The target is the ribonuclease P protein component from Deferribacter: MKFTFKKYERIRKKKEFEHVFSSGRWLNSKYVDICYAFGQSRKAGFIVSKKISKKAVIRNKVKRKLREIYRLNKHSLPDNLQLIIVAKKGVDKLKYSDLENEIKTLFNYISDKID

The starting binder is a nanobody, numbered sequentially along its chain: QVQLVESGGGLVQSGDSLRLSCTASGRNLRFDDMGWYRQAPGKRRELVADIDIGGNAMYADSVKGRFTISRDNTKDTVYLQMNSLKPEDTAVYYCNASNHSKLKNYWGKGTQVTVSS

Here is the predicted structure of the unmutated complex.
Amino acid sequence: MKFTFKKYERIRKKKEFEHVFSSGRWLNSKYVDICYAFGQSRKAGFIVSKKISKKAVIRNKVKRKLREIYRLNKHSLPDNLQLIIVAKKGVDKLKYSDLENEIKTLFNYISDKID
Amino acid sequence: QVQLVESGGGLVQSGDSLRLSCTASGRNLRFDDMGWYRQAPGKRRELVADIDIGGNAMYADSVKGRFTISRDNTKDTVYLQMNSLKPEDTAVYYCNASNHSKLKNYWGKGTQVTVSS
């Protein structure tokens, strides 16, 4: 079982994000929202807007945390799931472990549908 | 106590149609996404179709164009119209109600659909 996050697993293009948003389902939580859809492969994208912080270094740090949490937990999700994690206000001040626990709770809810 | 009861399954031939129904009791479904999932022996349960509270449907690629999900909130019922059935569609079909706010899934006991060639 590999915990890599390769280029082909990333949602990168505007059209890819728009496809998930238009066809997906939203889960709202305290520090993140997740939009997910079922497709043909495992894909993920991460959005940290300037509303979180005007400082790029902070936004990039949050994005790295989200990628790391996804990378280490993605195998709990269906192998055909495409999802976007959207950061919310306050996420930049949150401990990694609390952010991971919040995201894992949402992942468990999704994975219950398949098993 | 929430109960989801599926009906309409059976044995049919390839190319035939079936209509599944799922009726809820003990829960108002208008605040849930409704869906159909299926599980063949030795396989994981997979999405067939989902319809959100606004009526927007999502389908597995394997059933697009052949299956149609719909809901009637006045009857607390979700339907799956299955056309052009194939042997690969053979499975137990489960009704699902999903509440995204409470992170709760509710499941029926399932109905068997068997498609012979």
């Amino acid at each position: 079982m590999k915990f890599t996050f390769k280029k082909y697993e990333r949602i990168r293009k505007k059209k890819e994000f728009e496809h998930v948003f238009s066809s997906g389902r939203w889960l709202n939580s305290k520090y993140v929202d997740i939009c997910y859809a079922f497709g043909q492969s495992r894909k993920a994208g991460f959005i940290v807007s300037k509303k979180i912080s005007k400082k790029a270094v902070i936004r990039n740090k949050v994005k790295r945390k989200l990628r790391e949490i996804y990378r280490l937990n993605k195998h709990s999700l269906p192998d055909n799931l495409q999802l976007i994690i959207v950061a919310k206000k306050g996420v930049d001040k949150l401990k990694y472990s609390d952010l991971e626990n919040e995201i894992k709770t949402l992942f468990n809810y999704i994975s219950d549908k398949i098993d | 106590q929430v109960q989801l009861v599926e009906s309409g399954g059976g044995l049919v031939q390839s190319g035939d149609s079936l209509r599944l129904s799922c009726t809820a009791s003990g829960r108002n479904l208008r605040f849930d996404d409704m869906g159909w999932y299926r599980q063949a022996p030795g396989k994981r349960r997979e999405l067939v179709a989902d319809i959100d509270i606004g009526g927007n449907a999502m389908y597995a690629d394997s059933v697009k164009g052949r299956f149609t999900i719909s809901r009637d909130n006045t009857k607390d019922t979700v339907y799956l119209q299955m056309n052009s059935l194939k042997p690969e569609d053979t499975a137990v079909y489960y009704c699902n109600a999903s509440n995204h706010s409470k992170l709760k899934n509710y499941w029926g006991k399932g109905t068997q659909v068997t498609v012979s060639s």

All structures and binding outcomes here are predictions from modelled complexes, not measurements.

## Mutant 1

L103T and K104F alter the binder's CDR3, where L103 rests against target L106 and Y109, and K104 only grazes Y109. The mutant comes out far behind the starting design in the prediction, with no reliable binding geometry. Threonine may be too small and polar for this hydrophobic helix face, though K104F could also be responsible.

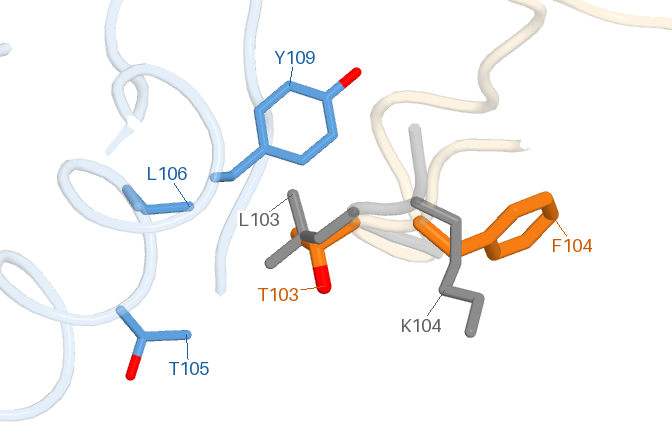
L103T and K104F near target L106 and Y109, with old side chains gray, new ones orange and target residues blue. Here and below, any dashes link polar atoms that lie close in one sampled model; the text counts only contacts that most of the models share.

## Mutant 2

D52L replaces a CDR2 aspartate salt-bridged to target R25, and H100Y a CDR3 histidine that contacts target L27 and hydrogen-bonds to Y109. The pair is predicted to be severely damaging. The binder cannot be placed with confidence, so no contacts reveal which substitution matters.

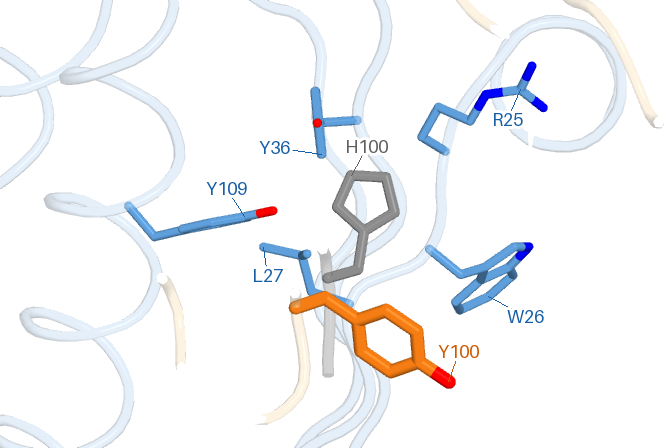
H100Y with target W26, L27 and Y109.

## Mutant 3

D50Q and I51N change CDR2, where D50 holds target R25 through a salt bridge and a backbone hydrogen bond, while I51 hardly reaches it. The modelled interaction gets much weaker, and the arrangement becomes uncertain. Losing the charge opposite the arginine is a plausible cause.

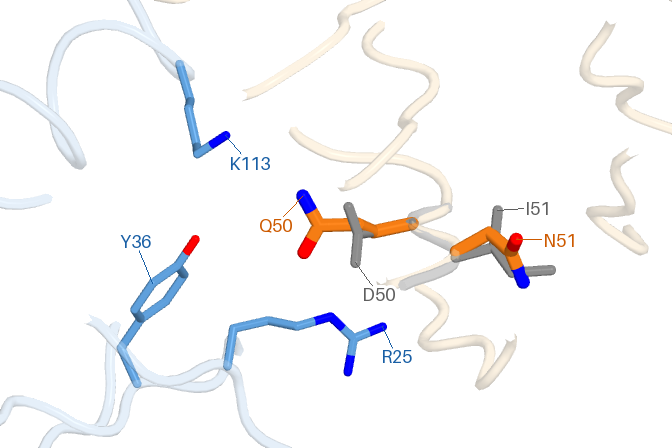
D50Q and I51N laid onto the earlier pose, with target R25, Y36 and K113.

## Mutant 4

S98H and L103F put rings into CDR3, replacing a serine hydrogen-bonded to target K113 and the leucine against target L106 and Y109. In the prediction this mutant falls far behind. No dependable complex emerges, perhaps because the rings crowd the helix.

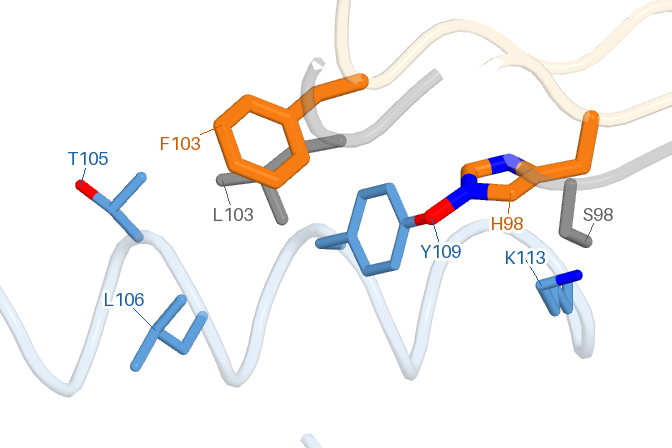
S98H and L103F beside target L106, Y109 and K113.

## Mutant 5

S98L removes the binder hydroxyl that bonds to target K113, while K104Y replaces the lysine skimming target Y109. Together they are predicted to be highly damaging, and the binder's placement is unresolved. Leucine's inability to hydrogen-bond through its side chain may contribute.

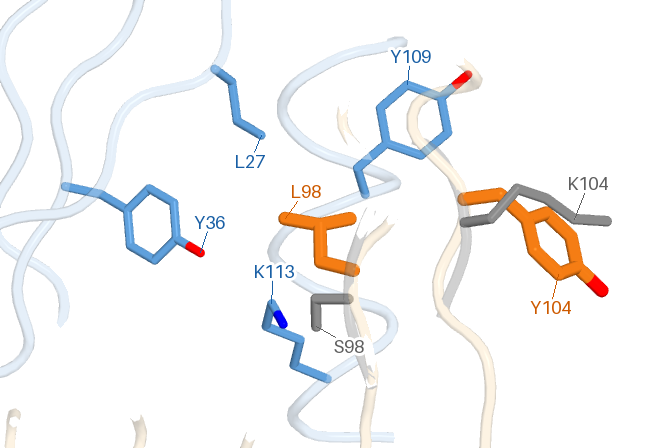
S98L and K104Y near target Y109 and K113.

## Mutant 6

D33L in CDR1 and D50E in CDR2 each replace an aspartate salt-bridged to target R25. The modelled interaction gets weaker. E50 preserves the bonds to R25, but L33 merely leans on it. Binder N96 gains a hydrogen bond to target K113, and binder M58 loses target F38. The missing charge at 33 is a likely cost, although it is not tested alone.

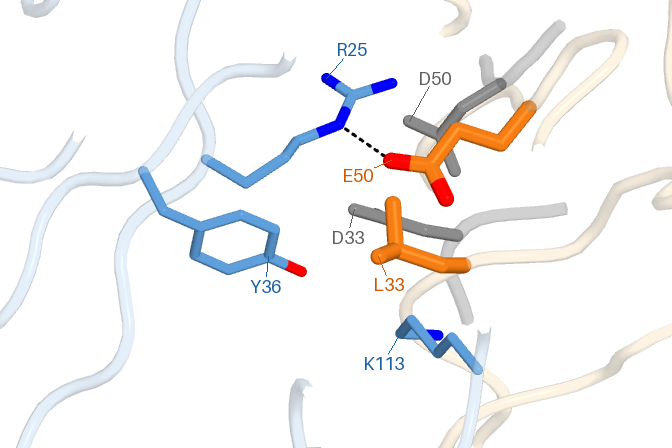
D33L and D50E with target R25, Y36 and K113.

## Mutant 7

D50F puts a ring in place of an acidic partner of target R25, and N99Y enlarges a CDR3 residue that only brushes target Y109. The prediction leaves this mutant far behind, without a trustworthy structure. As with D50Q, the lost carboxylate may be the reason.

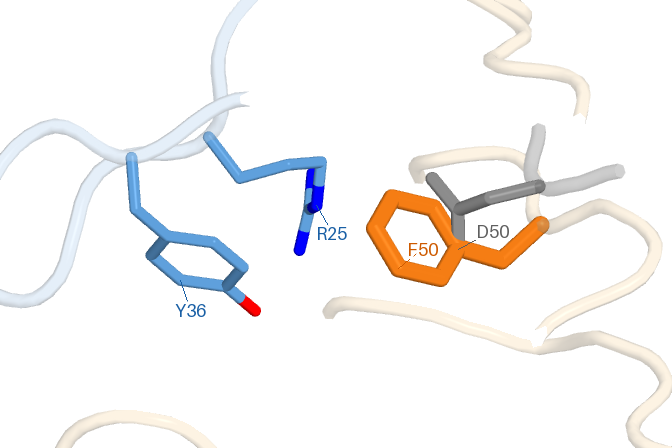
D50F beside target R25 and Y36.

## Mutant 8

D52N neutralizes another binder aspartate paired with target R25, while N99D adds a charge at the fringe of target Y109. The combination is predicted to be advantageous and replaces the starting design as the current lead.

N52 still lies against R25 without the salt bridge, and D99 stays peripheral. Binder D33 now packs against R25, and binder N56 adds a hydrogen bond to it. Binder N96 replaces S98 in bonding to target K113, while binder H100 loses its bond to Y109. With D33 and D50 present, the arginine may not need a third acid.

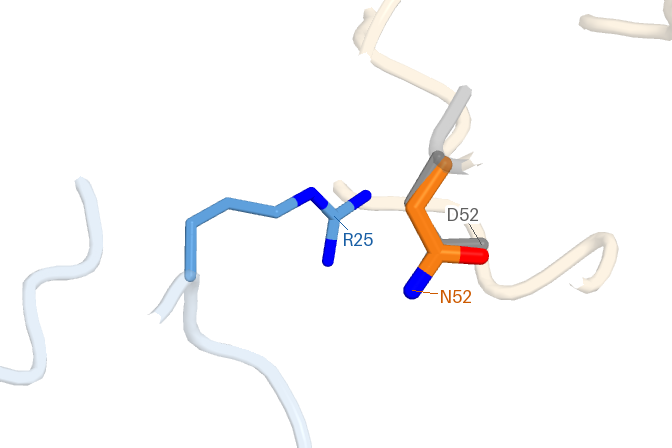
D52N next to target R25.

## Mutant 9

L29V in CDR1 and I53S in CDR2 change residues with no lasting target contact. This mutant comes out ahead in the prediction and becomes the current lead. Neither new residue engages the target steadily, but binder S98 switches its hydrogen bond from target Y109 to K113, and binder H100 bonds to Y109 again. The recent gains at binder D33 and N96 disappear. Any benefit is probably indirect, perhaps through loop shape.

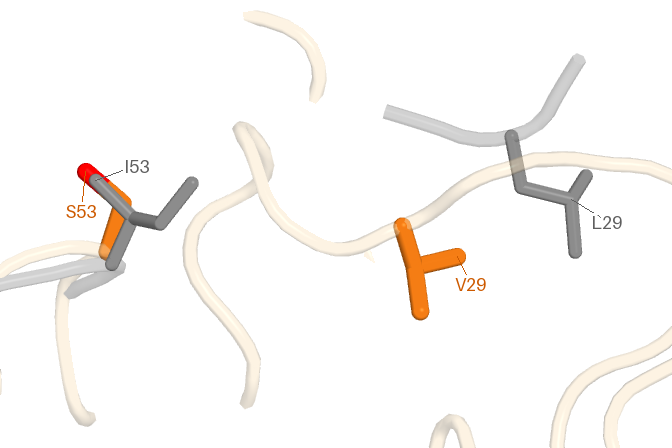
L29V and I53S, with the old binder laid onto the new pose and no target residue close enough to draw.

## Mutant 10

D99W and N105W bring tryptophans into CDR3. D99 scarcely meets target Y109, whereas N105 lies against it and hydrogen-bonds to its backbone and to target D112 and K113. The modelled interaction gets far weaker, and no credible placement remains. A bulky indole probably cannot reproduce asparagine's compact polar network.

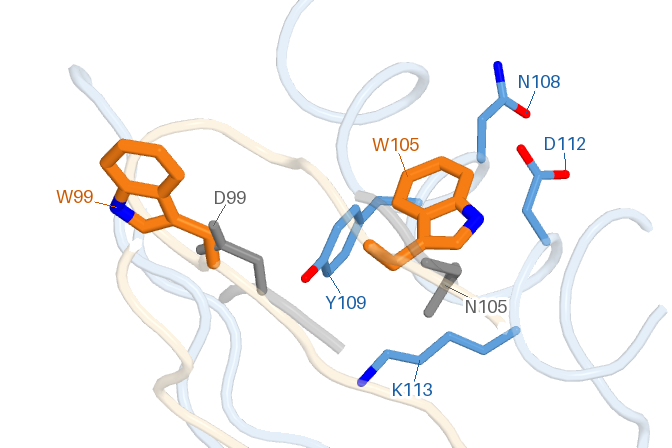
D99W and N105W near target Y109, D112 and K113.

## Mutant 11

M58S shortens the CDR2 methionine covering target R25, A37 and F38, and N96D charges a CDR3 residue at the edge of target K113. Heavy damage is predicted. D96 forms a salt bridge with K113, but S58 only skims target S23 and R25. The new ion pair apparently cannot repay the lost packing.

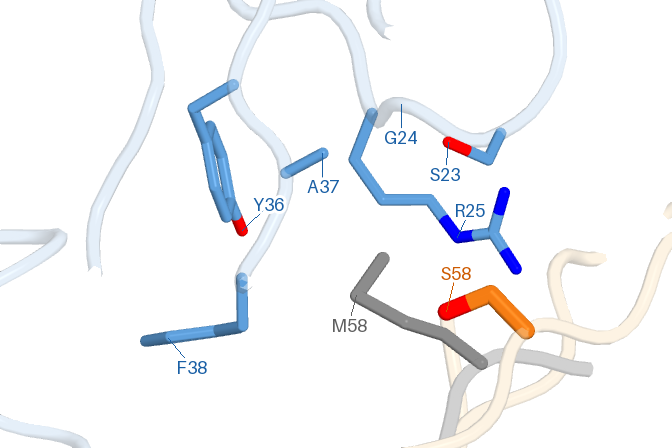
M58S with target S23, R25, A37 and F38.

## Mutant 12

D33T replaces the binder's CDR1 partner for target R25, and D99R reverses the charge bordering target Y109. The mutant trails the current lead by a wide predicted margin. T33 hardly reaches R25, and R99 remains marginal. Binder N52 and M58 lose packing on target R25 and A37 respectively, though binder N105 gains some on K113. The broken salt bridge is again a likely cause.

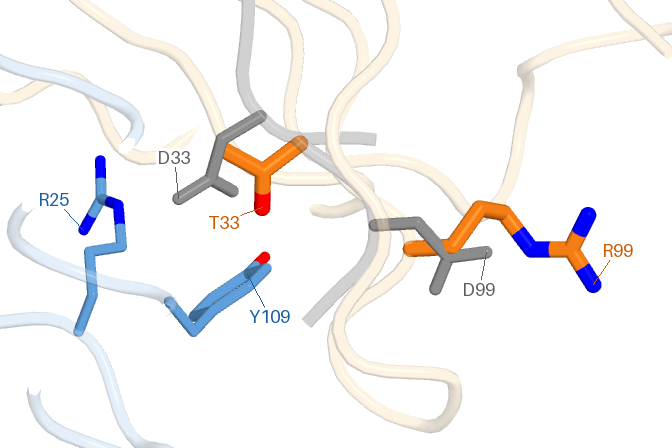
D33T and D99R with target R25 and Y109.

## Mutant 13

D33N turns the same partner of target R25 into an amide, while L103V trims the binder leucine on target L106 and Y109. The modelled interaction weakens sharply. V103 keeps both neighbors, but N33 nearly lets go of R25. Binder M58 loses target A37, and binder N96 bonds to target K113. This suggests that position 33 needs charge as well as shape.

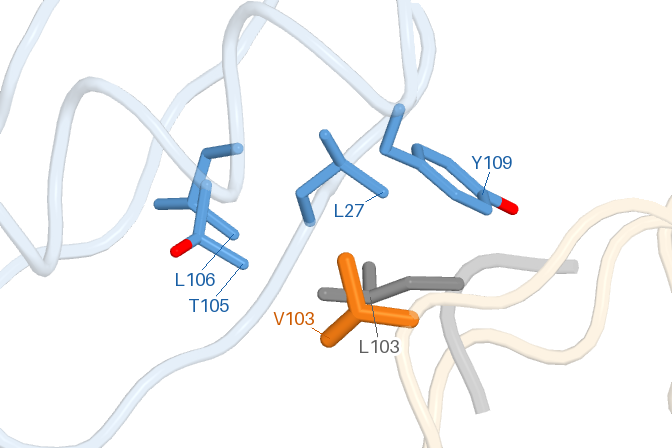
L103V among target L27, L106 and Y109.

## Mutant 14

L103Y and N105Y replace the binder leucine on target L106 and Y109 and the asparagine bonded to target Y109, D112 and K113. The prediction puts the mutant far behind. Y103 keeps its packing and adds hydrogen bonds to target S29 and the N28 backbone. Y105 contacts Y109 and D112 but bonds only to D112. Binder R45 and M58 lose packing on target I114 and A37 respectively, so the larger rings may shift the binder.

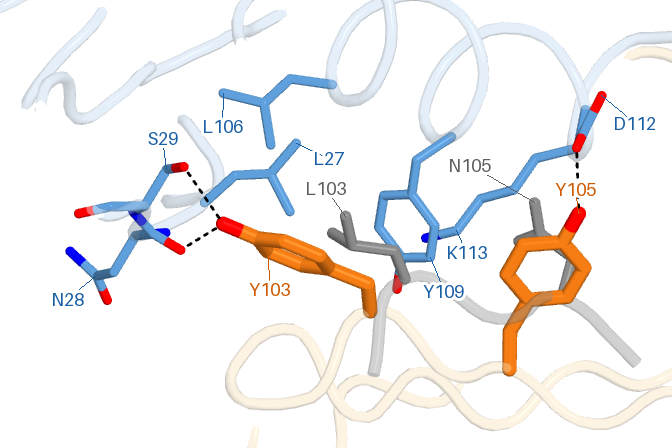
L103Y and N105Y with target N28, S29, L106, Y109 and D112.

## Mutant 15

D33E lengthens the acid paired with target R25, and A57Q enlarges a CDR2 residue that just grazes that arginine. This mutant comes out behind in the prediction. E33 bridges both R25 and target K113, while Q57 stays peripheral. Binder N96, S98 and H100 gain hydrogen bonds, but binder M58 loses target A37. These contacts, mostly gains, do not readily explain the result.

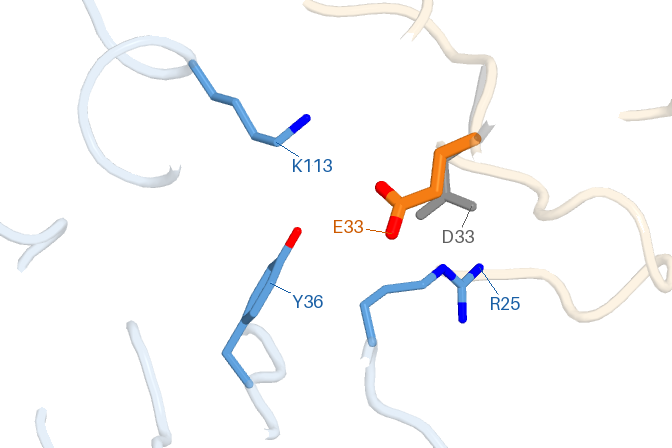
D33E with target R25, Y36 and K113.

## Mutant 16

S98D makes the binder serine bonded to target K113 acidic, and D99M removes the acid bordering target Y109. The substitutions are predicted to be very damaging, leaving no reliable structure. Since histidine and leucine also appear at 98 in poorly faring mutants, the site may prefer a small, neutral hydroxyl.

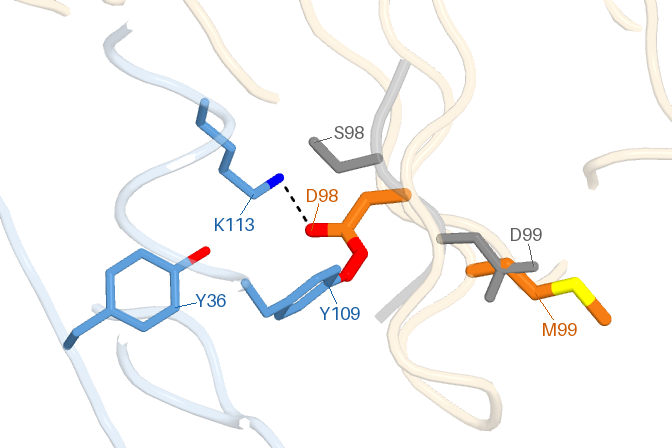
S98D and D99M near target Y36, Y109 and K113.

## Mutant 17

A57L enlarges the binder alanine at the margin of target R25, and H100N replaces the histidine lying on target L27 and Y109 and hydrogen-bonded to the latter. The modelled interaction gets stronger, and both substitutions are kept.

L57 still makes little contact, while N100 retains L27 and the hydrogen bond but no longer packs against Y109. Binder N56 gains a hydrogen bond to the target S22 backbone, binder M58 meets target G24, and binder D99 forms a backbone hydrogen bond with Y109. The benefit may come from both loops settling closer.

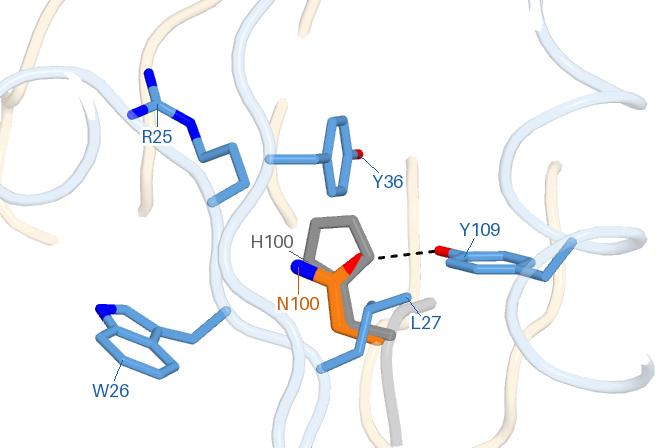
H100N with target W26, L27 and Y109.

## What the target favors

The best design carries L29V, D52N, I53S, A57L, N99D and H100N, and comes out far ahead of the start in the prediction: QVQLVESGGGLVQSGDSLRLSCTASGRNVRFDDMGWYRQAPGKRRELVADINSGGNLMYADSVKGRFTISRDNTKDTVYLQMNSLKPEDTAVYYCNASDNSKLKNYWGKGTQVTVSS

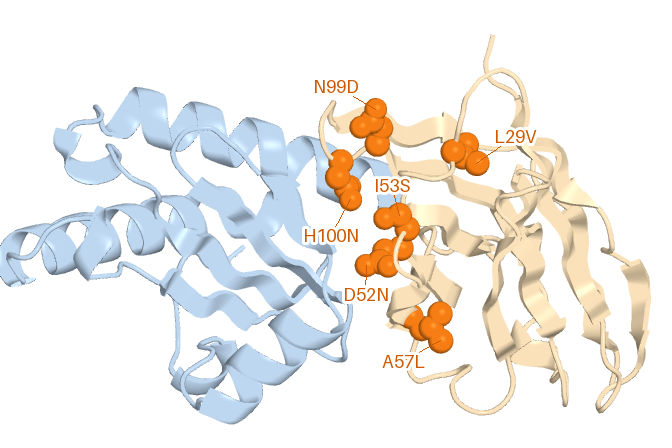
The final complex, with the target pale blue, the binder pale orange and side chains that differ from the start as orange spheres.

Around target R25, the predictions favor aspartates at binder positions 33 and 50, supported by neutral asparagines at 52 and 56. A long hydrophobic side chain, methionine at binder position 58, covers target G24, R25 and A37.

Along the target helix, they favor binder L103 against L106 and Y109, with compact polar residues nearby: binder S98 and N105 bond to target K113, and binder N100 to Y109. The binder framework, never varied here, also contributes. Its Y37 and W107 pack against target K113, R44 and R45 against I114, and L47 against F38, while its D61 bonds to target Q40.

The predictions argue against removing the charge at binder positions 33 or 50, shortening 58, or adding bulk at 98, 103 or 105, although paired substitutions make each of these an inference. They reward modest changes around the established contacts more than extra bonds gained at the expense of existing packing.